Designing a nanobody against an amidotransferase B subunit

The target is subunit B of the aspartyl/glutamyl-tRNA(Asn/Gln) amidotransferase from an Omnitrophica bacterium, possibly just one domain of it, and the binder is a nanobody. All structures here are computed, and the effect of each substitution is inferred from the modelled interface rather than measured.

Target sequence: MAKDILVEMIETGKSPQEIVRQKGLSQISNSDEIEKIVDKVIEENTKSVSDFKNGKEKAIIFLVGQVMAKTKGKANPKMVNEVLRKKLSKGG

Starting nanobody: EVQLVESGGGLVQAGGSLRLSCVASGITDSDHSLAWYRQPPGNERDWVATIFDDETLYADSVKGRFTVSRDNAKNTLYLQMNSLEPEDTATYYCWDNDNEIWGQGTLVTVSS

Backbone model:
């Protein structure tokens, strides 16, 4: 038990407490939180938004990337894409 | 049953390169969003890269050094890591966003 933890500490550099306790990543699945971040990305990237509304499908992937960067990867890209498509299909 | 198995980790000197593989079994289409995360010693898992609809997205810390790719015929996700630094030392995990499944991880140690 103690020797196995020590070996893993050397290989991974983790503390004994972290090795015994597994921390799961919390994905952002709250649509309200995702929508706020998406709104900011839309506001900050008006050219990509215009490109998407003019039929350039790949422009939405750029916008997804901006949301992923702001959330450090914690947003689900499928959910982000769905929110973006919903918001951008209601042109103004 | 969906399973993810990472491989290719090991000890490498700073400035070196390493390629990781994640073999996904039980996935039947190419629309799944797959990702690499890493957990440095004593820290939480950090996002590294995501492939979604054949587009690739990267964390700022790895842009220009790491490349993610996918071979659908082999159901395999790759992470090519170049110009490795000691702070890249971590356990690297494959993640499937659609099935919410982690692999077991592969250890990468970058020595100075």
């Amino acid at each position: 038990m103690a020797k196995d933890i020590l070996v893993e500490m050397i290989e991974t550099g983790k503390s004994p407490q972290e090795i015994v306790r597994q921390k799961g990543l919390s994905q952002i699945s709250n649509s309200d939180e995702i929508e706020k971040i998406v709104d900011k990305v839309i506001e900050e990237n008006t050219k990509s938004v215009s490109d998407f509304k003019n039929g350039k499908e790949k422009a939405i992937i750029f916008l997804v990337g901006q949301v992923m960067a702001k959330t450090k990867g914690k947003a689900n890209p499928k959910m982000v894409n769905e929110v973006l498509r919903k918001k951008l299909s209601k042109g103004g | 049953e969906v399973q993810l198995v990472e491989s290719g980790g090991g000890l490498v000197q700073a400035g070196g390169s390493l390629r990781l593989s994640c073999v996904a079994s039980g996935i039947t289409d190419s629309d799944h969003s797959l990702a690499w995360y890493r957990q440095p010693p004593g820290n939480e898992r950090d996002w590294v890269a995501t492939i979604f609809d054949d587009e690739t997205l990267y964390a700022d810390s790895v842009k220009g050094r790491f490349t993610v790719s996918r071979d659908n015929a082999k159901n395999t996700l790759y992470l090519q890591m170049n110009s490795l630094e000691p702070e890249d030392t971590a356990t690297y995990y494959c993640w499937d966003n659609d099935n919410e499944i982690w692999g077991q991880g592969t250890l990468v140690t970058v020595s100075s």

Numbering runs sequentially along each chain, without an antibody numbering scheme. In the starting design, CDR2 lies against the target's helices: Phe52 rests on Ile61, Pro77, Lys78 and Asn81, Leu57 lies on Gly65, and Glu55 touches Ile61 and forms a salt bridge with Lys58. Ser33 of CDR1 meets the target's Pro77. In CDR3, Trp95 lies against the target's Gln27, while Asn97 hydrogen-bonds to Gln27 and touches Pro77.

The framework takes part too. Its Trp47 covers the target's Met68, Lys72 and Gly73, and its Tyr37, Arg45 and Trp102 gather around the target's Leu25, with Tyr37 also hydrogen-bonding to the Gly73 backbone. Each mutant is built from and compared with the current lead, which is initially this design.

1. When you put tryptophan in place of Phe52, predicted affinity for the target holds. The larger ring keeps the target's Ile61, Pro77, Lys78 and Asn81 and also reaches Val64, while the binder's Glu100 picks up Gln27. The site evidently has room for a bigger aromatic, but the added contacts bring no clear gain and the lead is unchanged.

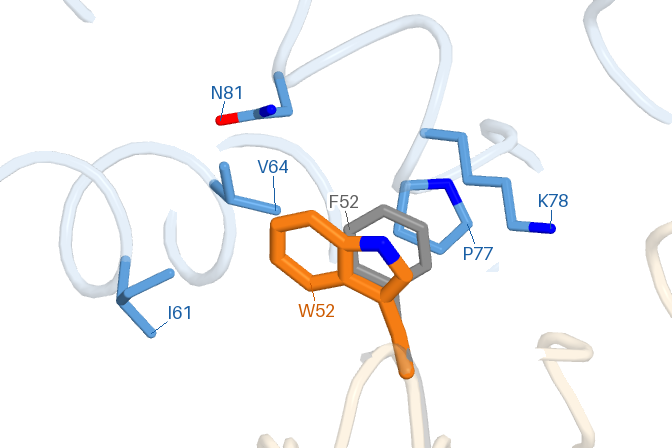
Tryptophan (orange) in place of Phe52 (gray, overlaid on the new pose), with the target's Ile61, Val64, Pro77, Lys78 and Asn81 in blue. The close-ups each come from a single predicted structure, whose polar contacts are dashed; a bond that most other predictions lack is treated as absent in the text.

2. With isoleucine in place of Thr50, the predicted affinity class is unaltered. Threonine only grazes the target's Met68 and Pro77, whereas isoleucine sits against Ile61 and Gly65. The nanobody adopts a different pose, however, so this is an alternative arrangement with no evident advantage. Thr50 stays.

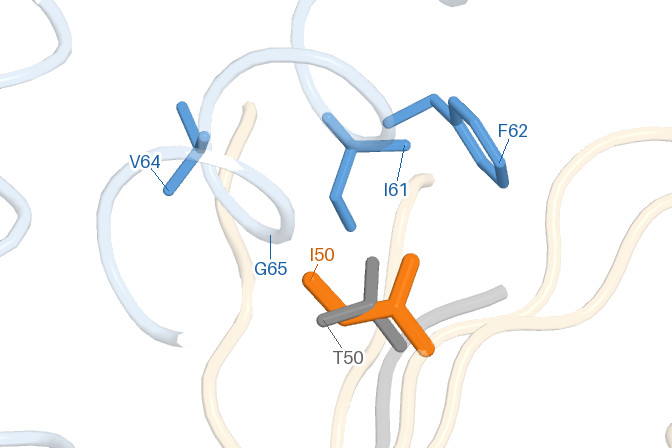
Isoleucine in place of Thr50 near the target's Ile61, Phe62, Val64 and Gly65, with the old binder overlaid on the new pose.

3. The mutant bearing histidine in place of Leu57 and serine in place of Trp95 is predicted to underperform the current lead. Leucine's contact with the target's Gly65 and tryptophan's with Gln27 give way to an interface that cannot be placed reliably. Both substitutions reduce hydrophobic surface, a plausible cause, but their effects cannot be separated.

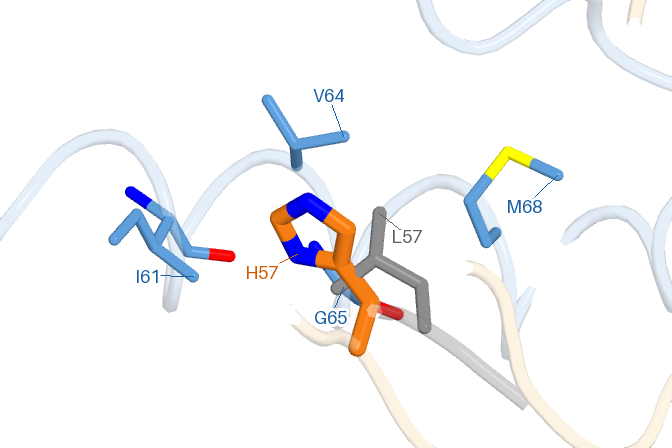
Histidine in place of Leu57, with the target's Ile61, Val64, Gly65 and Met68.

4. With isoleucine in place of Ser33 and glutamine in place of Phe52, predicted affinity goes down sharply. Both original residues touch the target's Pro77, and the mutant has no dependable pose. A flexible amide may be a poor replacement for the broad ring at 52, or isoleucine may crowd the proline.

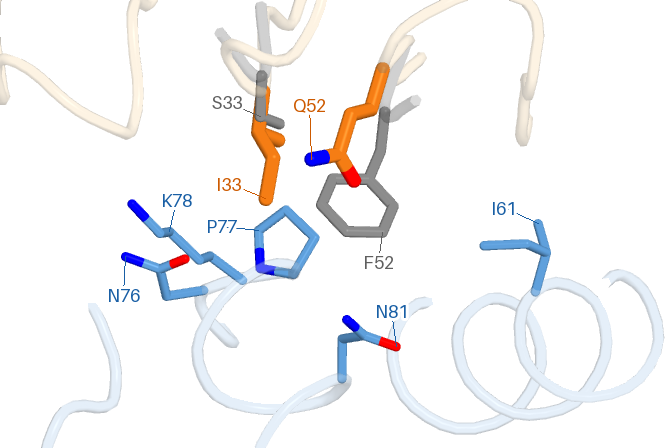
Isoleucine in place of Ser33 and glutamine in place of Phe52, laid onto the earlier pose beside the target's Ile61, Asn76, Pro77, Lys78 and Asn81.

5. Phenylalanine in place of Glu55, together with tyrosine in place of Trp95, likely leaves complex formation unaffected. Phe55 gives up the salt bridge to the target's Lys58 and lies on Ile60 and Ile61, while Tyr95 keeps Gln27 and adds a hydrogen bond to it. The pose shifts: the binder's Asp31, Tyr37 and Thr50 gain contacts, but Phe52 leaves Ile61 and Leu57 leaves Gly65. Gains and losses may cancel, and neither substitution is kept.

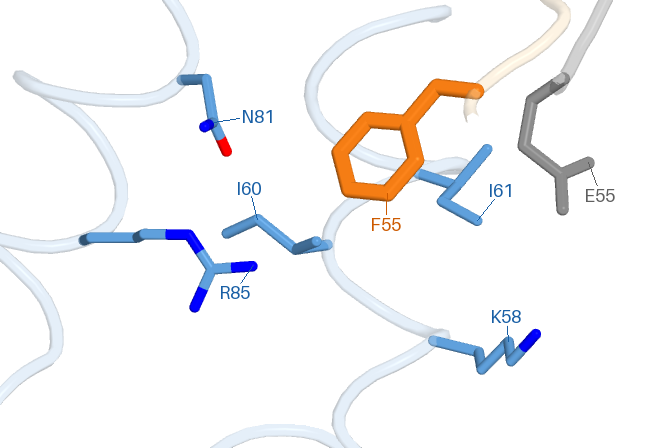
Phenylalanine in place of Glu55, with the target's Lys58, Ile60, Ile61, Asn81 and Arg85.

6. Glycine in place of Phe52 is evaluated along with methionine in place of Trp95, and the computed call on binding is strongly unfavorable. No trustworthy pose emerges. Glycine removes the whole side chain that spanned the target's Ile61, Pro77, Lys78 and Asn81, and methionine removes the ring against Gln27. Either loss could contribute.

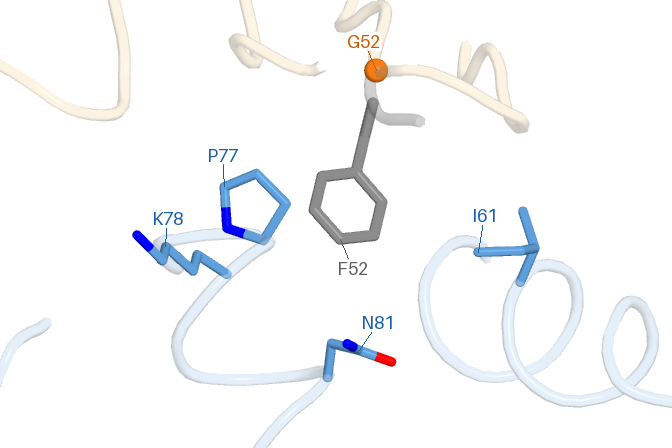
Glycine in place of Phe52, laid onto the earlier pose beside the target's Ile61, Pro77, Lys78 and Asn81.

7. When you put glutamine in place of Asp98, predicted affinity holds. The aspartate only brushes the target's Lys78, and the glutamine finds no lasting partner, so this charge seems to matter little here. The pose shifts and the binder's Arg45, Phe52 and Asn97 each shed a contact without evident cost. The starting design remains the current lead.

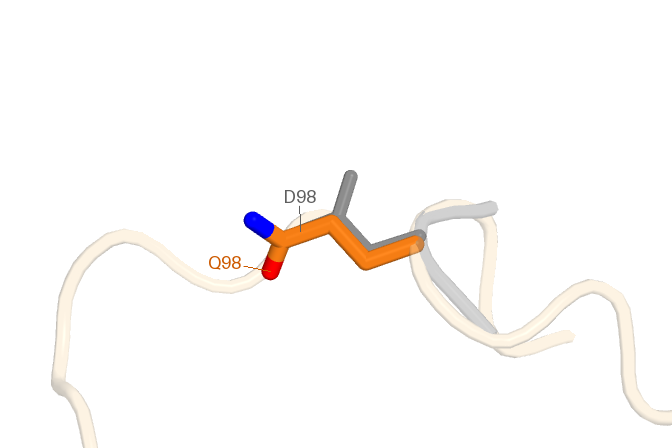
Glutamine in place of Asp98, with the old binder overlaid on the new pose and no target residue close enough to draw.

8. For isoleucine in place of Phe52, the predicted affinity class is compromised. The ring's contacts around the target's Pro77 give way to an uncertain pose. Because this substitution comes alone, it shows that a hydrophobic side chain at 52 is not enough. A short, branched one probably cannot cover the surface that a flat ring does.

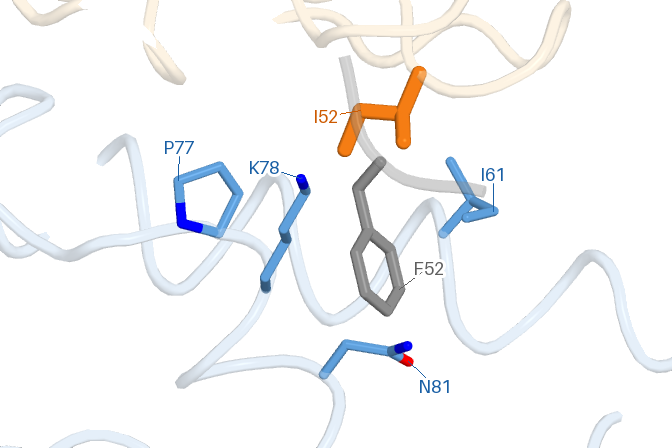
Isoleucine in place of Phe52, with the target's Ile61, Pro77, Lys78 and Asn81.

9. The mutant bearing isoleucine in place of Leu57 is predicted to perform like the current lead. It keeps the target's Gly65 and adds Val64, while the binder's Trp47 gains Ala69 and Glu100 gains Gln27. Rearranging an aliphatic side chain of the same size seems to change little, and it is not adopted.

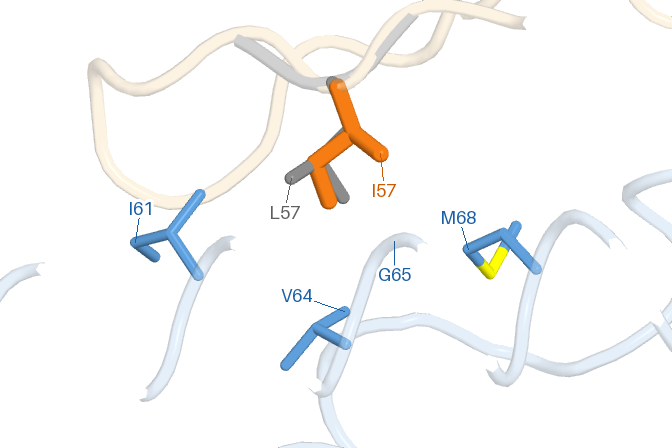
Isoleucine in place of Leu57 near the target's Ile61, Val64, Gly65 and Met68, with the old binder overlaid on the new pose.

10. With phenylalanine in place of Leu57, predicted affinity goes up. Where leucine meets only the target's Gly65, the ring spreads over Ile61, Val64, Gly65 and Met68. Glycine leaves a hollow among the larger side chains of a helix, and a flat ring plausibly fills it better than leucine or isoleucine. The binder's Thr50 also settles on Met68 and Pro77, although Phe52 loses Ile61 and Asn97 loses Gln27 and Pro77. This mutant becomes the current lead.

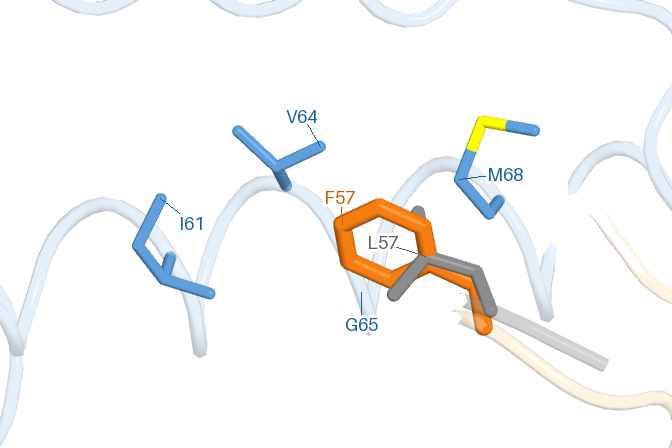
Phenylalanine in place of Leu57, with the target's Ile61, Val64, Gly65 and Met68.

11. Phenylalanine in place of Glu55, combined with aspartate in place of Glu100, likely favors complex formation. In the current lead Glu55 touches the target's Ile61 without a salt bridge, and a ring may suit that nonpolar neighbor better. Asp100 reaches Gln27, where the glutamate had no stable contact.

The pose shifts as well. The binder's Tyr37 and Trp102 leave Leu25 and Thr50 leaves Pro77, while Tyr37 gains packing on Gly73 and hydrogen bonds to the backbone of Lys72 and Lys74. Neither substitution can be credited alone, and both are carried forward.

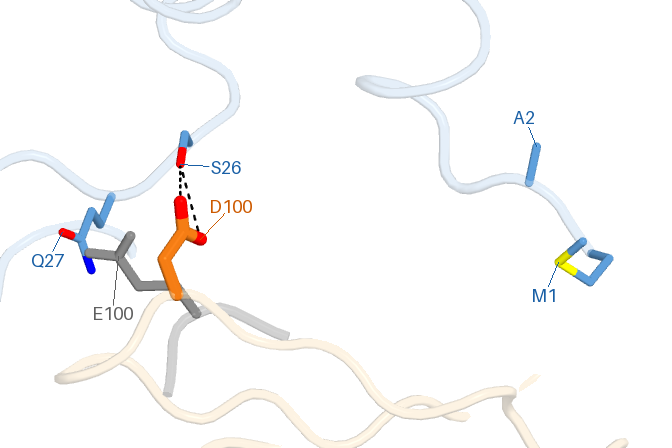
Aspartate in place of Glu100, with the target's Met1, Ala2, Ser26 and Gln27.

12. Tryptophan in place of Phe52 is evaluated on this new background, and the computed call on binding is favorable. Phenylalanine now touches only the target's Pro77 and Lys78, and the larger ring extends to Asn81. In the starting design phenylalanine already reached Asn81, which may explain why the same substitution was neutral in mutant 1. Trp52 joins the current lead.

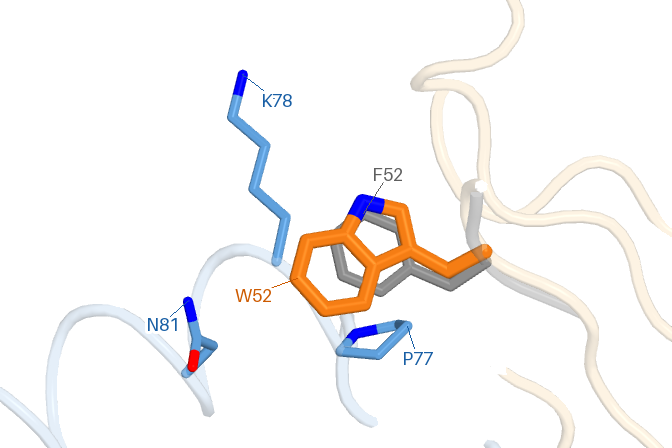
Tryptophan in place of Phe52, with the target's Pro77, Lys78 and Asn81.

13. When you put leucine in place of Phe57, predicted affinity falls steeply. Leucine keeps the target's Gly65 and Met68 but misses Ile61 and Val64, and a new contact between the binder's Trp52 and Val64 does not compensate. This reversal supports the idea that position 57 must cover the whole helical patch.

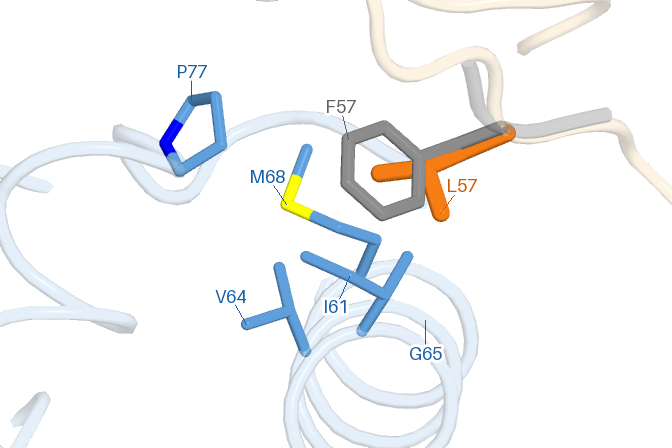
Leucine in place of Phe57, with the target's Ile61, Val64, Gly65, Met68 and Pro77.

14. For asparagine in place of His32, the predicted affinity class is unaltered. Neither side chain at this CDR1 position makes lasting contact with the target, so there is little to gain or lose. The lead keeps its histidine.

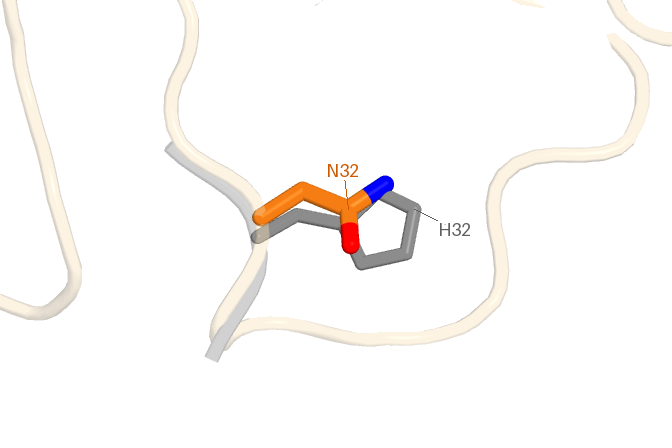
Asparagine in place of His32, with no target residue close enough to draw.

15. The mutant bearing isoleucine in place of Trp52 and serine in place of Asn97 is predicted to underperform the current lead by a wide margin. Isoleucine retains the target's Pro77 and Lys78 but not Asn81. Serine loses asparagine's hydrogen bond to the Ala75 backbone and only grazes Asn76. The salt bridge to Lys78 also passes from the binder's Asp31 to Asp98. Mutant 8 makes isoleucine a suspect, but both shorter side chains may contribute.

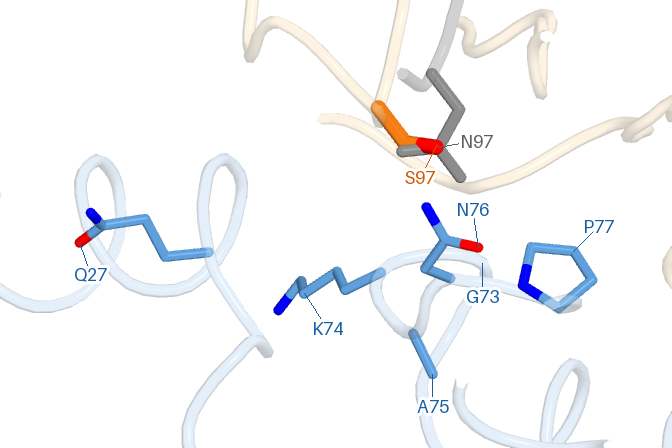
Serine in place of Asn97, with the target's Gln27, Gly73, Lys74, Ala75, Asn76 and Pro77.

16. With glycine in place of Asp54, predicted affinity stays the same. Although it lies in CDR2, this position does not engage the target in either form. The binder's Arg45 gains a contact with Leu25 to no clear effect, and Asp54 is retained.

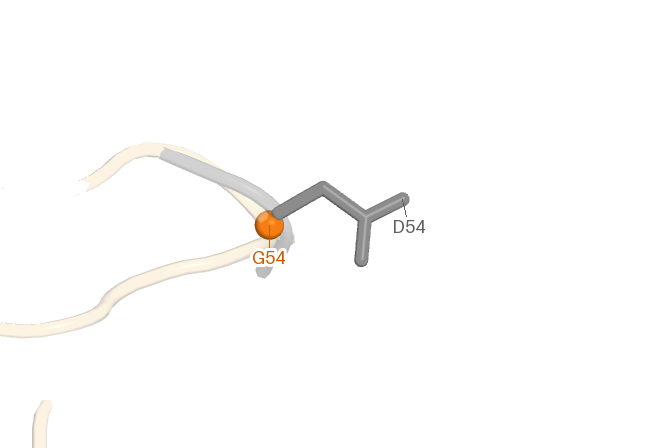
Glycine in place of Asp54, with the old binder overlaid on the new pose and no target residue close enough to draw.

17. Leucine in place of Phe57, paired with glutamate in place of Asp100, likely disfavors complex formation, and strongly so. Leucine again gives up the target's Ile61 and Val64. Asp100 has no stable partner in the current lead, and glutamate merely skims Gln22 and Ser26. Since leucine alone causes a large predicted drop in mutant 13, it is probably the main cause.

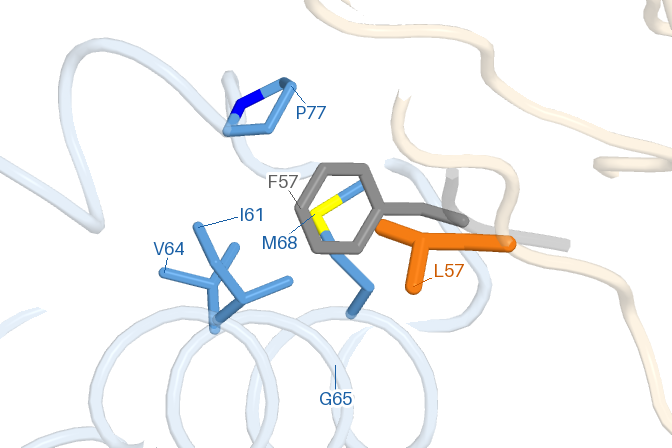
Leucine in place of Phe57, with the target's Ile61, Val64, Gly65, Met68 and Pro77.

18. Phenylalanine in place of Thr50 is evaluated with isoleucine in place of Trp52, and the computed call on binding is strongly unfavorable. Phe50 adds the target's Gly65 to threonine's Met68 contact, but the pose shifts and Ile52 trades Pro77, Lys78 and Asn81 for Ile61. The binder's Asp53 gains a salt bridge to Lys58 and Phe55 reaches Phe62, while Asp31 loses Lys78, Ser33 loses Pro77 and Trp47 loses Met68. Weaker anchoring around Pro77 is a plausible cause, though the substitutions' shares are unknown.

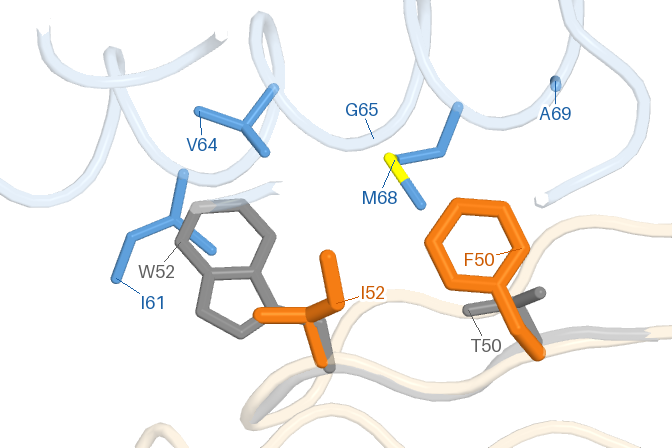
Phenylalanine in place of Thr50 and isoleucine in place of Trp52 near the target's Ile61, Val64, Gly65, Met68 and Ala69, with the old binder overlaid on the new pose.

The best design overall is mutant 12, which carries Trp52, Phe55, Phe57 and Asp100. Its modelled interface is confident, and it is predicted to bind far better than the starting design.

Final nanobody: EVQLVESGGGLVQAGGSLRLSCVASGITDSDHSLAWYRQPPGNERDWVATIWDDFTFYADSVKGRFTVSRDNAKNTLYLQMNSLEPEDTATYYCWDNDNDIWGQGTLVTVSS

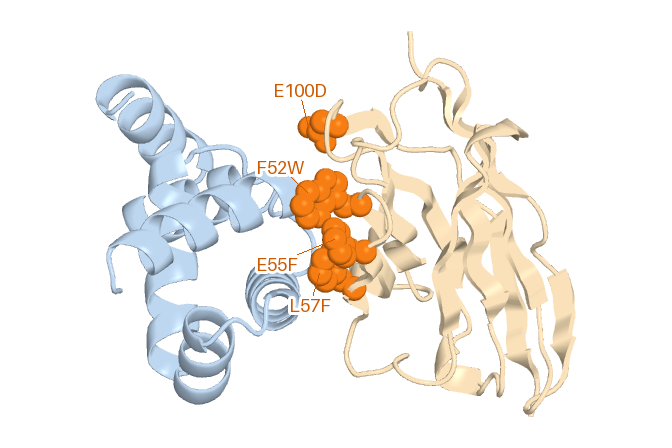
The whole final complex, with the target pale blue, the binder pale orange and the side chains that differ from the start as orange spheres.

The predictions favor a binder that lays aromatic rings on two neighboring patches of this target. Position 57 does best with phenylalanine across the target's Ile61, Val64, Gly65 and Met68. Position 52 calls for a broad ring on Pro77, Lys78 and Asn81, preferably tryptophan once the other substitutions are present. Phe55 adds cover on Ile61, though its predicted benefit appears only together with Asp100, which has no stable contact in the final model.

Around these rings, the binder's Trp47 and Thr50 meet Met68, Ser33 meets Pro77 and Trp95 meets Lys74. Polar side chains hold the edges: Tyr37 hydrogen-bonds to the target's loop backbone from Lys72 to Lys74, Asn97 to the Ala75 backbone and Asp98 to Asn76, while Asp31 pairs with Lys78. These contacts are worth preserving, although their individual contributions are not established.

The predictions argue against replacing the ring at 52 or 57 with a smaller aliphatic side chain, and every mutant that lacks an aromatic at 52 fares worse. The substitutions tried at 32 and 54, which make no lasting contact, offer no gain. Extra contacts alone do not ensure a better prediction, so judge each substitution in the design that will carry it.